# Mutating a minibinder against a 2'-5' RNA ligase

The target is a 2'-5' RNA ligase from Chitinophagaceae. Its site consists mostly of loops and strands, mixing charged side chains with hydrophobic patches.

Target sequence: MLYFIAIVTPDAINQQVLEWKHYMREQFHCKVALKSPAHITLIPPFTMAETAQPEIQALLEPFAASQQRFSIGLKNFAAFKPRVIYADVLPNPALSALQTSLEATLLQNGRFPVKKEDRPFHPHITIANRDLQKEDFAPAWQHFQQISYKGSFTAEAISLLKHNEHRWEIATSFPFGY

Starting binder, 77 residues: DVDIYELDDNQFNVDVEIDGRNYDIVFYFAGDDVYLPAFFNADGELDYAALEQYPRLIRRYMRLARRERRRLRRARQ

Here is the predicted structure of the unmutated complex.
């Protein structure tokens, strides 16, 4: 089974991101970003036996219970040219610390197929992904460059997501204790 | 005919046509290690049968994705 761990945005943020994803579907036939709820990835996709899911959940629950809620700011758009467009996350030490602690906790256990990331953590909310054609990047990016956006939400949980062969679904959410 | 590019979080996509079907093969890197590729069809759905059907092509595309990853890492230094 294919899994990842993320902060899933609240409904108001998800609905705004859905409007942007639907624009990309309607104008450029981009469907991939619609296969997941709006999220900020903390641990990138990994393959794990489904029978190990209760074990990782038993680790994530107390980890999340020890965490404090914090605010996340969103501002405007950026891109990993020429295929990915995303809503940008403002610099956030609490979010970076959460990701570092989560990664360390999973690595210390050694039972899960999670590896240390060798790139700096770069939080973002994807709007367009691998099915944005190279030729469509410029007009798509021009559209988002003209939008002035500012949003915020409280991070209150981490979620384990699981691919059901058709889309990403939330398997379990783990609320922060504080 | 083969387009290789970085996605977020050390993921590399290989956009390829195999036997008249379009696939996205996503390779996930952790340091120098590559762990299980995922095959996505044109609708963004996982195709586990394709993963088992093309083991030689997967190894070839893994090498190309690894080369592109090394190129990008050098450019960032």

Every structure and outcome here comes from computation, not from measurement. Each candidate mutates the current lead, the best binder so far, and is compared with it.

## The target's His166 loop and Arg83 strand

E45L replaces a loop glutamate that rests against target His166 and hydrogen-bonds to it. The predicted effect is unfavorable for binding. No reliable pose emerges, but leucine's inability to make that hydrogen bond is a plausible cause.

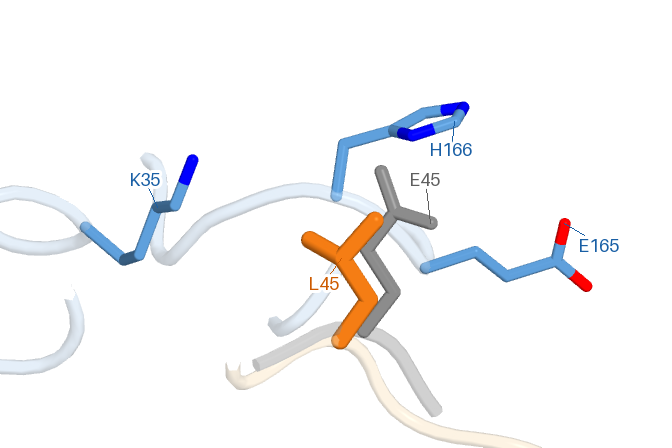
E45L beside target Lys35, Glu165 and His166, with the old side chain gray, the new one orange and target residues blue. Throughout, dashed lines are the polar contacts of just the one model drawn; the description keeps to bonds found in a majority of the models.

D3E+Y5A changes the first strand, where Asp3 forms a salt bridge with target Arg83, and Tyr5 packs against and hydrogen-bonds to target Arg83 and Arg130. The pair is expected to raise affinity and becomes the current lead. Glu3 bridges to both Arg83 and Lys134 of the target, Ala5 still touches Arg83, and binder Leu7 gains contact with target Arg83 and Val84. The longer acid, the freed space or both may be responsible.

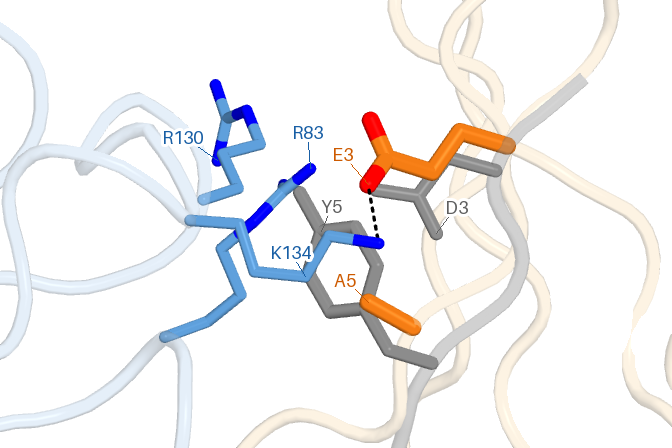
D3E+Y5A beside target Arg83, Arg130 and Lys134.

## Around target Asp118, Phe46 and His166

R69Y removes a second-helix arginine that pairs with target Asp118 while lying near the like-charged target Arg119. It makes for a worse predicted binder, with no dependable pose. The salt bridge probably outweighs the nearby repulsion.

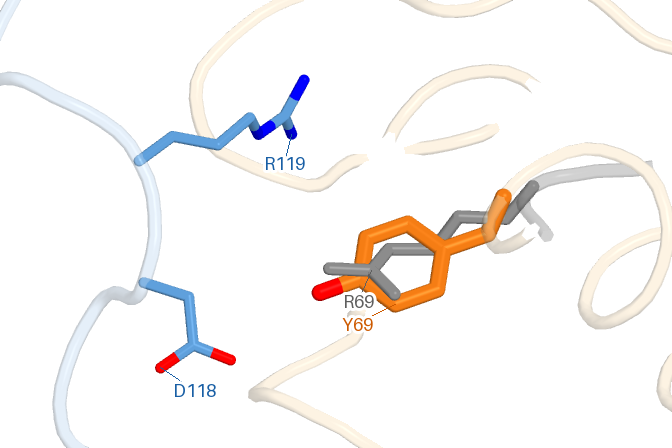
R69Y beside target Asp118 and Arg119.

Y35N replaces a fourth-strand ring lying against target Phe46 and Lys115. In the model, this variant seems to bind about as strongly as the current lead, which stays. Asn35 hydrogen-bonds to the backbone of target Pro45, perhaps offsetting the lost packing.

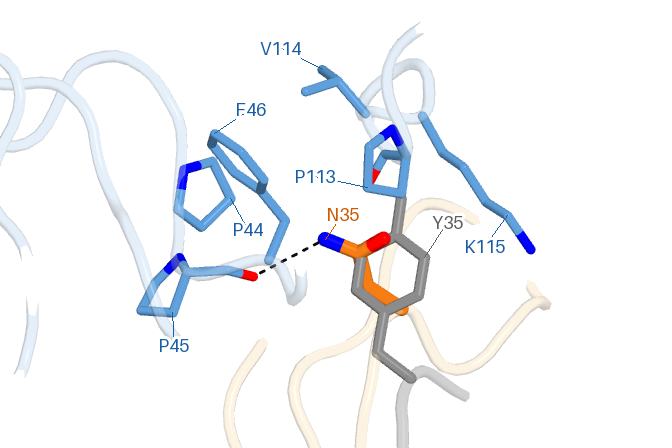
Y35N beside target Pro45, Phe46 and Lys115.

E45M puts methionine in place of the glutamate bonded to target His166. In a word, the prediction is worse, and by a wide margin. The pose is uncertain; presumably a flexible hydrophobic chain cannot stand in for a carboxylate.

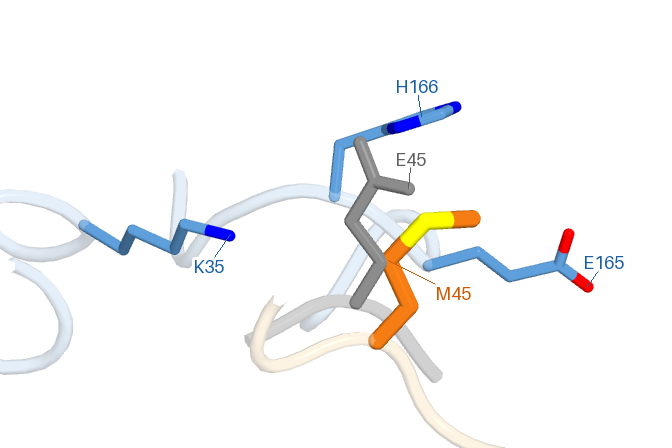
E45M beside target Lys35, Glu165 and His166.

E45A+Y48H trims that glutamate and replaces Tyr48, which leans on target Glu165 from the first helix. The computed effect is unfavorable for binding. Ala45 only grazes target Glu165 and His166, and His48 hardly reaches Glu165. The missing His166 hydrogen bond may be the cause, though this pair cannot separate the two mutations.

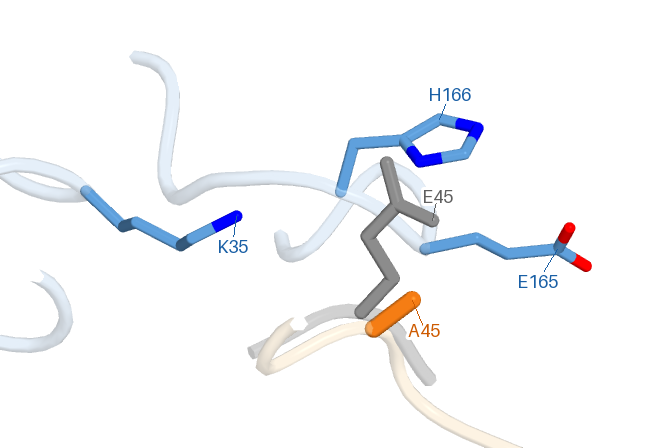
E45A beside target Lys35, Glu165 and His166.

R73A shortens a second-helix arginine that only brushes target Asp118 and Arg119. It is expected to raise affinity greatly and is carried forward. Ala73 makes no lasting contact with the target, so contacts do not explain the gain. Less repulsion from Arg119, or alanine's preference for helices, might contribute.

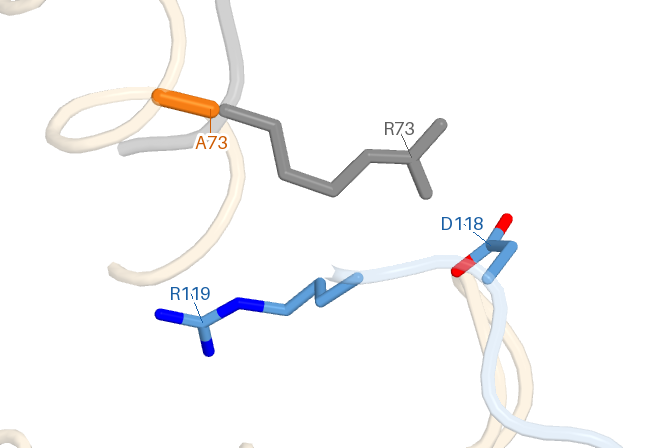
R73A beside target Asp118 and Arg119.

## The binder's strands and adjoining loops

L36I+L46V alters two leucines. Leu36, on the fourth strand, contacts target Leu2 and Phe46; Leu46, in a loop, contacts target Leu2 and His163 and shares a backbone hydrogen bond with target Glu165. The pair makes for a much worse predicted binder. Ile36 merely skims target Thr47, while Val46 keeps His163 and the backbone bond. Neither reaches Leu2, suggesting that beta-branched side chains fit poorly at one or both positions.

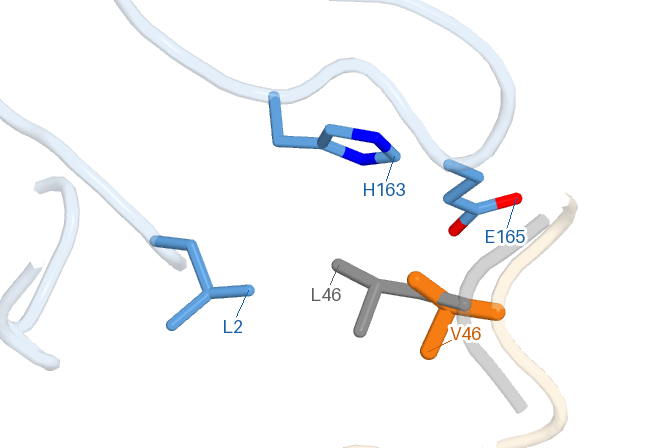
L46V beside target Leu2, His163 and Glu165.

A5E+N10W+E45T changes Ala5, which touches target Arg83; loop residue Asn10, hydrogen-bonded to target Glu117 and Arg119; and Glu45, the partner of target His166. The modelled variant seems to bind far less strongly than the current lead. With no trustworthy pose, blame is hard to assign, but a bulky tryptophan among polar partners and the lost acid at 45 are both suspects.

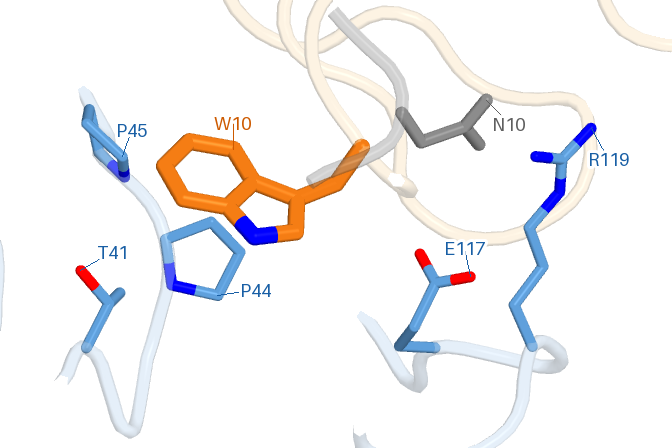
N10W beside target Thr41, Pro45, Glu117 and Arg119.

D15A+Y35W replaces second-strand Asp15, salt-bridged to target Arg83, and Tyr35, which now touches target Lys115 and hydrogen-bonds to the backbone of target Pro45. Summed up, the prediction is much worse. Ala15 has no stable target contact, and Trp35 lies against target Pro45, Phe46 and Lys115 without the hydrogen bond. The added packing apparently fails to repay the lost polar interactions.

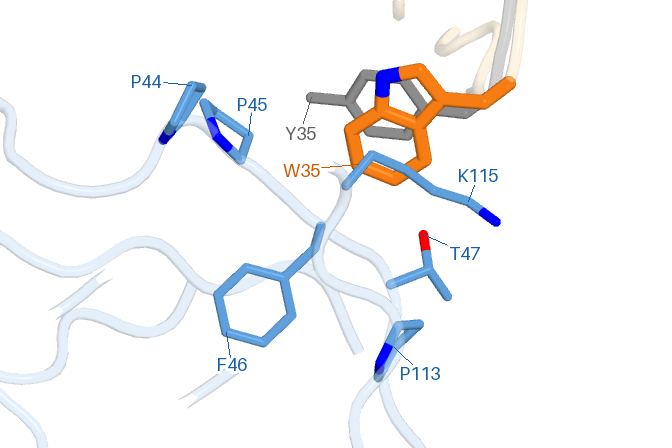
Y35W beside target Pro45, Phe46 and Lys115.

## The binder's first helix and target Glu165

Y48H, now alone, swaps the ring resting on target Glu165. The predicted effect is neutral for binding, and the current lead stays. His48 keeps that packing and adds a hydrogen bond to Glu165, which may compensate for its smaller ring. This points toward E45A as the liability in the earlier pair, although the background has changed.

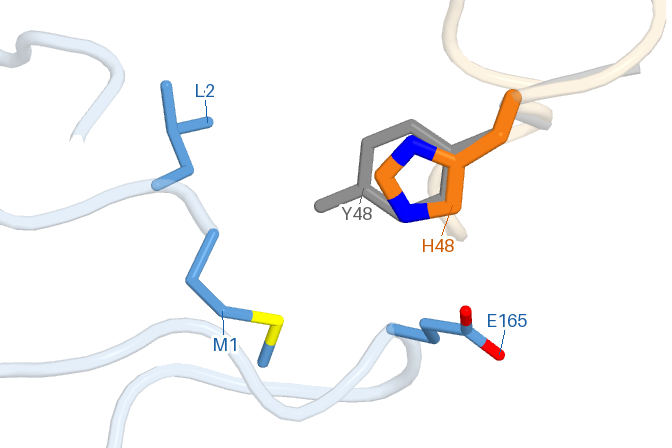
Y48H beside target Met1, Leu2 and Glu165.

Y48F removes only the hydroxyl from the same tyrosine next to target Glu165. It is expected to lower affinity. Phe48 still sits against Glu165, so the contacts offer no clear reason; a polar group may simply suit this charged neighbor better.

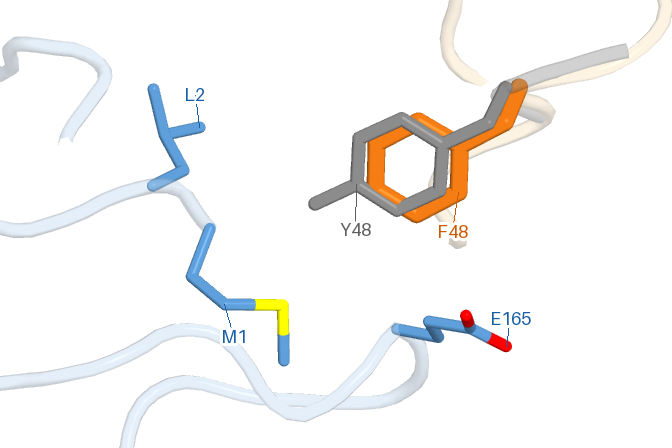
Y48F beside target Met1, Leu2 and Glu165.

## The target's Asp118 loop and Phe80 strand

G31S adds a side chain to a third-strand glycine in faint contact with target Glu117 and Asp118. It makes for a better predicted binder and joins the current lead. Ser31 itself scarcely meets Asp118. Elsewhere, binder Glu6 trades its salt bridge with target Arg119 for contact with target Phe80, and binder Asp9 gains a hydrogen bond to target His122. The benefit may be indirect, perhaps through a less flexible strand.

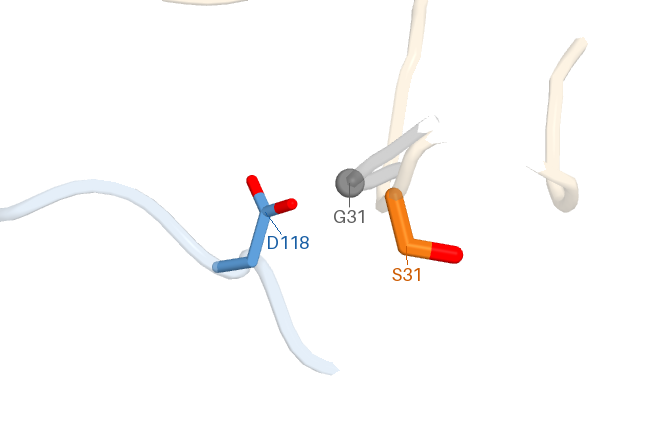
G31S beside target Asp118.

A5H+E6D+S31A changes residues that touch target Arg83, Phe80 and, lightly, Asp118, respectively. By computation, this variant seems to bind far less strongly than the current lead. It cannot be placed with confidence, so crowding at 5, shorter reach at 6 and the lost hydroxyl at 31 all remain possible causes.

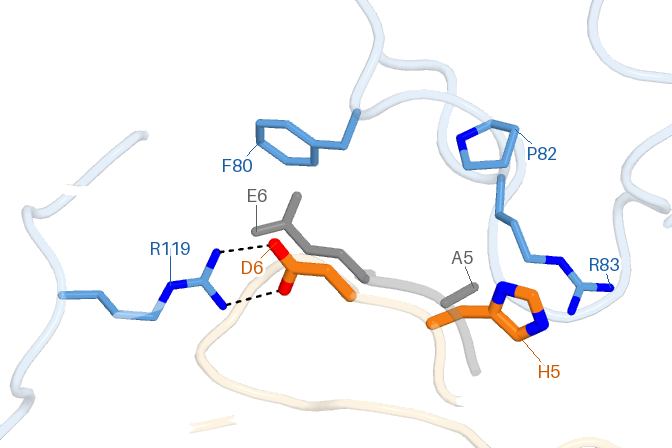
A5H+E6D beside target Phe80, Pro82, Arg83 and Arg119.

R69Y is tried on the updated lead, where Arg69 still pairs with target Asp118 near target Arg119. In brief, the prediction is far worse. Tyr69 settles against Arg119, but the salt bridge is gone, as are binder Glu6's contact with target Phe80 and binder Asp9's bond to target His122. Arg69 may therefore help position the wider interface.

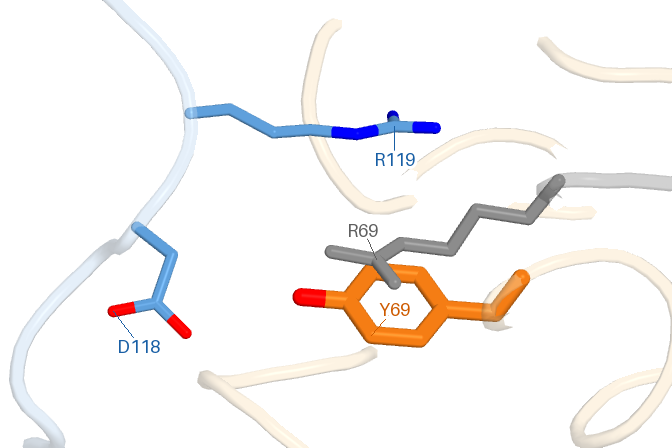
R69Y beside target Asp118 and Arg119.

## Around target Glu165, Phe80 and Asp118

V34D+E45D+Y48K changes fourth-strand Val34, which touches target Lys115, along with Glu45 at target His166 and Tyr48 at target Glu165. The predicted effect is favorable for binding, and all three are carried forward. Asp34 stays against Lys115, Asp45 keeps the His166 hydrogen bond while adding a salt bridge to target Lys35, and Lys48 forms a salt bridge with Glu165. Better charge matching is the likely reason, though no single mutation can take the credit.

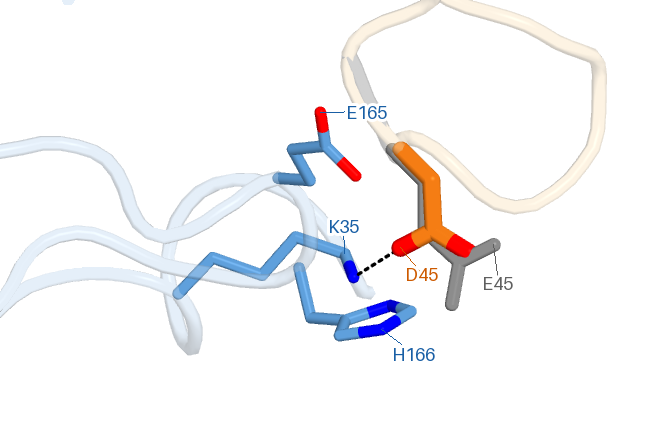
E45D beside target Lys35, Glu165 and His166.

D8S replaces a first-strand aspartate lying against target Phe80. It is expected to leave affinity intact and is not kept. Ser8 makes the same contact, suggesting that charge matters little here.

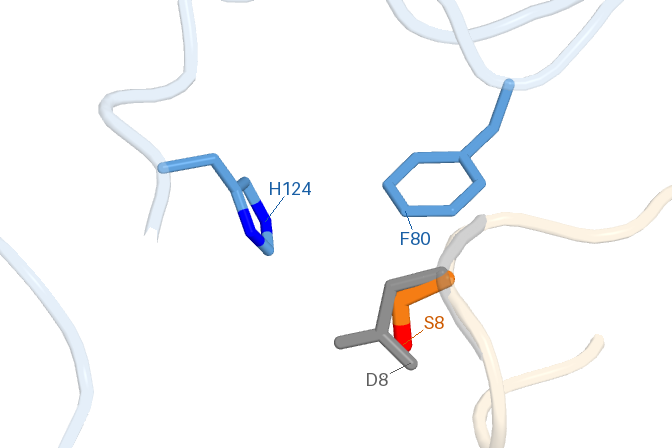
D8S beside target Phe80 and His124.

R69Y, made in this newer lead, again replaces the arginine paired with target Asp118. It makes for a much worse predicted binder. Tyr69 hydrogen-bonds to Asp118, while binder Glu3, Glu6 and Asp9 lose interactions with target Arg83, Phe80 and His122, respectively. A neutral hydroxyl seems a poor substitute for the positive charge.

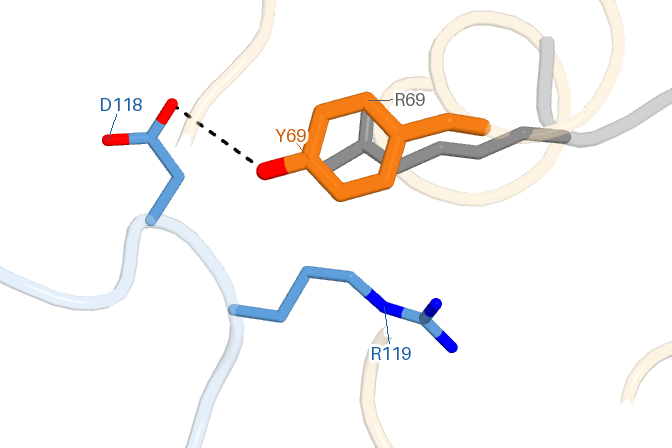
R69Y beside target Asp118 and Arg119.

## The whole interface

The best design overall carries D3E+Y5A+G31S+V34D+E45D+Y48K+R73A. It is predicted to bind far better than the starting binder, with a confidently modelled interface.

Final sequence: DVEIAELDDNQFNVDVEIDGRNYDIVFYFASDDDYLPAFFNADGDLDKAALEQYPRLIRRYMRLARRERRRLARARQ

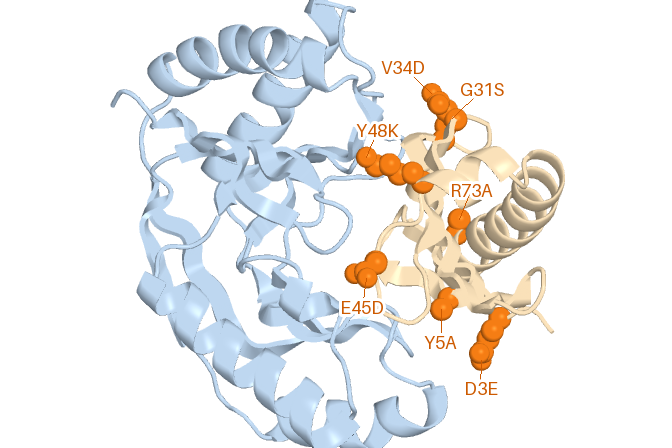
The final complex, with the target pale blue, the binder pale orange and side chains that differ from the start as orange spheres.

The predictions favor a binder that matches this target's charges locally. Acids at binder positions 3 and 15 meet target Arg83, an acid at 45 meets target His166 and Lys35, and arginine at 69 pairs with target Asp118. Position 48 suits a polar or positive side chain facing target Glu165.

The favored designs keep leucines at 36 and 46, against target Phe46 and Leu2, with alanine at 5 and 73 and serine at 31. Binder Leu7, Asn13, Asp24 and Phe40 surround target Arg130, though no candidate tests them. Serine at 8 and asparagine at 35 appear tolerated.

The predictions argue against hydrophobic residues at 45, phenylalanine at 48 and tyrosine at 69. On the weaker evidence of combined mutations, they also discourage beta-branching at 36 and 46, larger side chains at 5, and tryptophan at 10 or 35.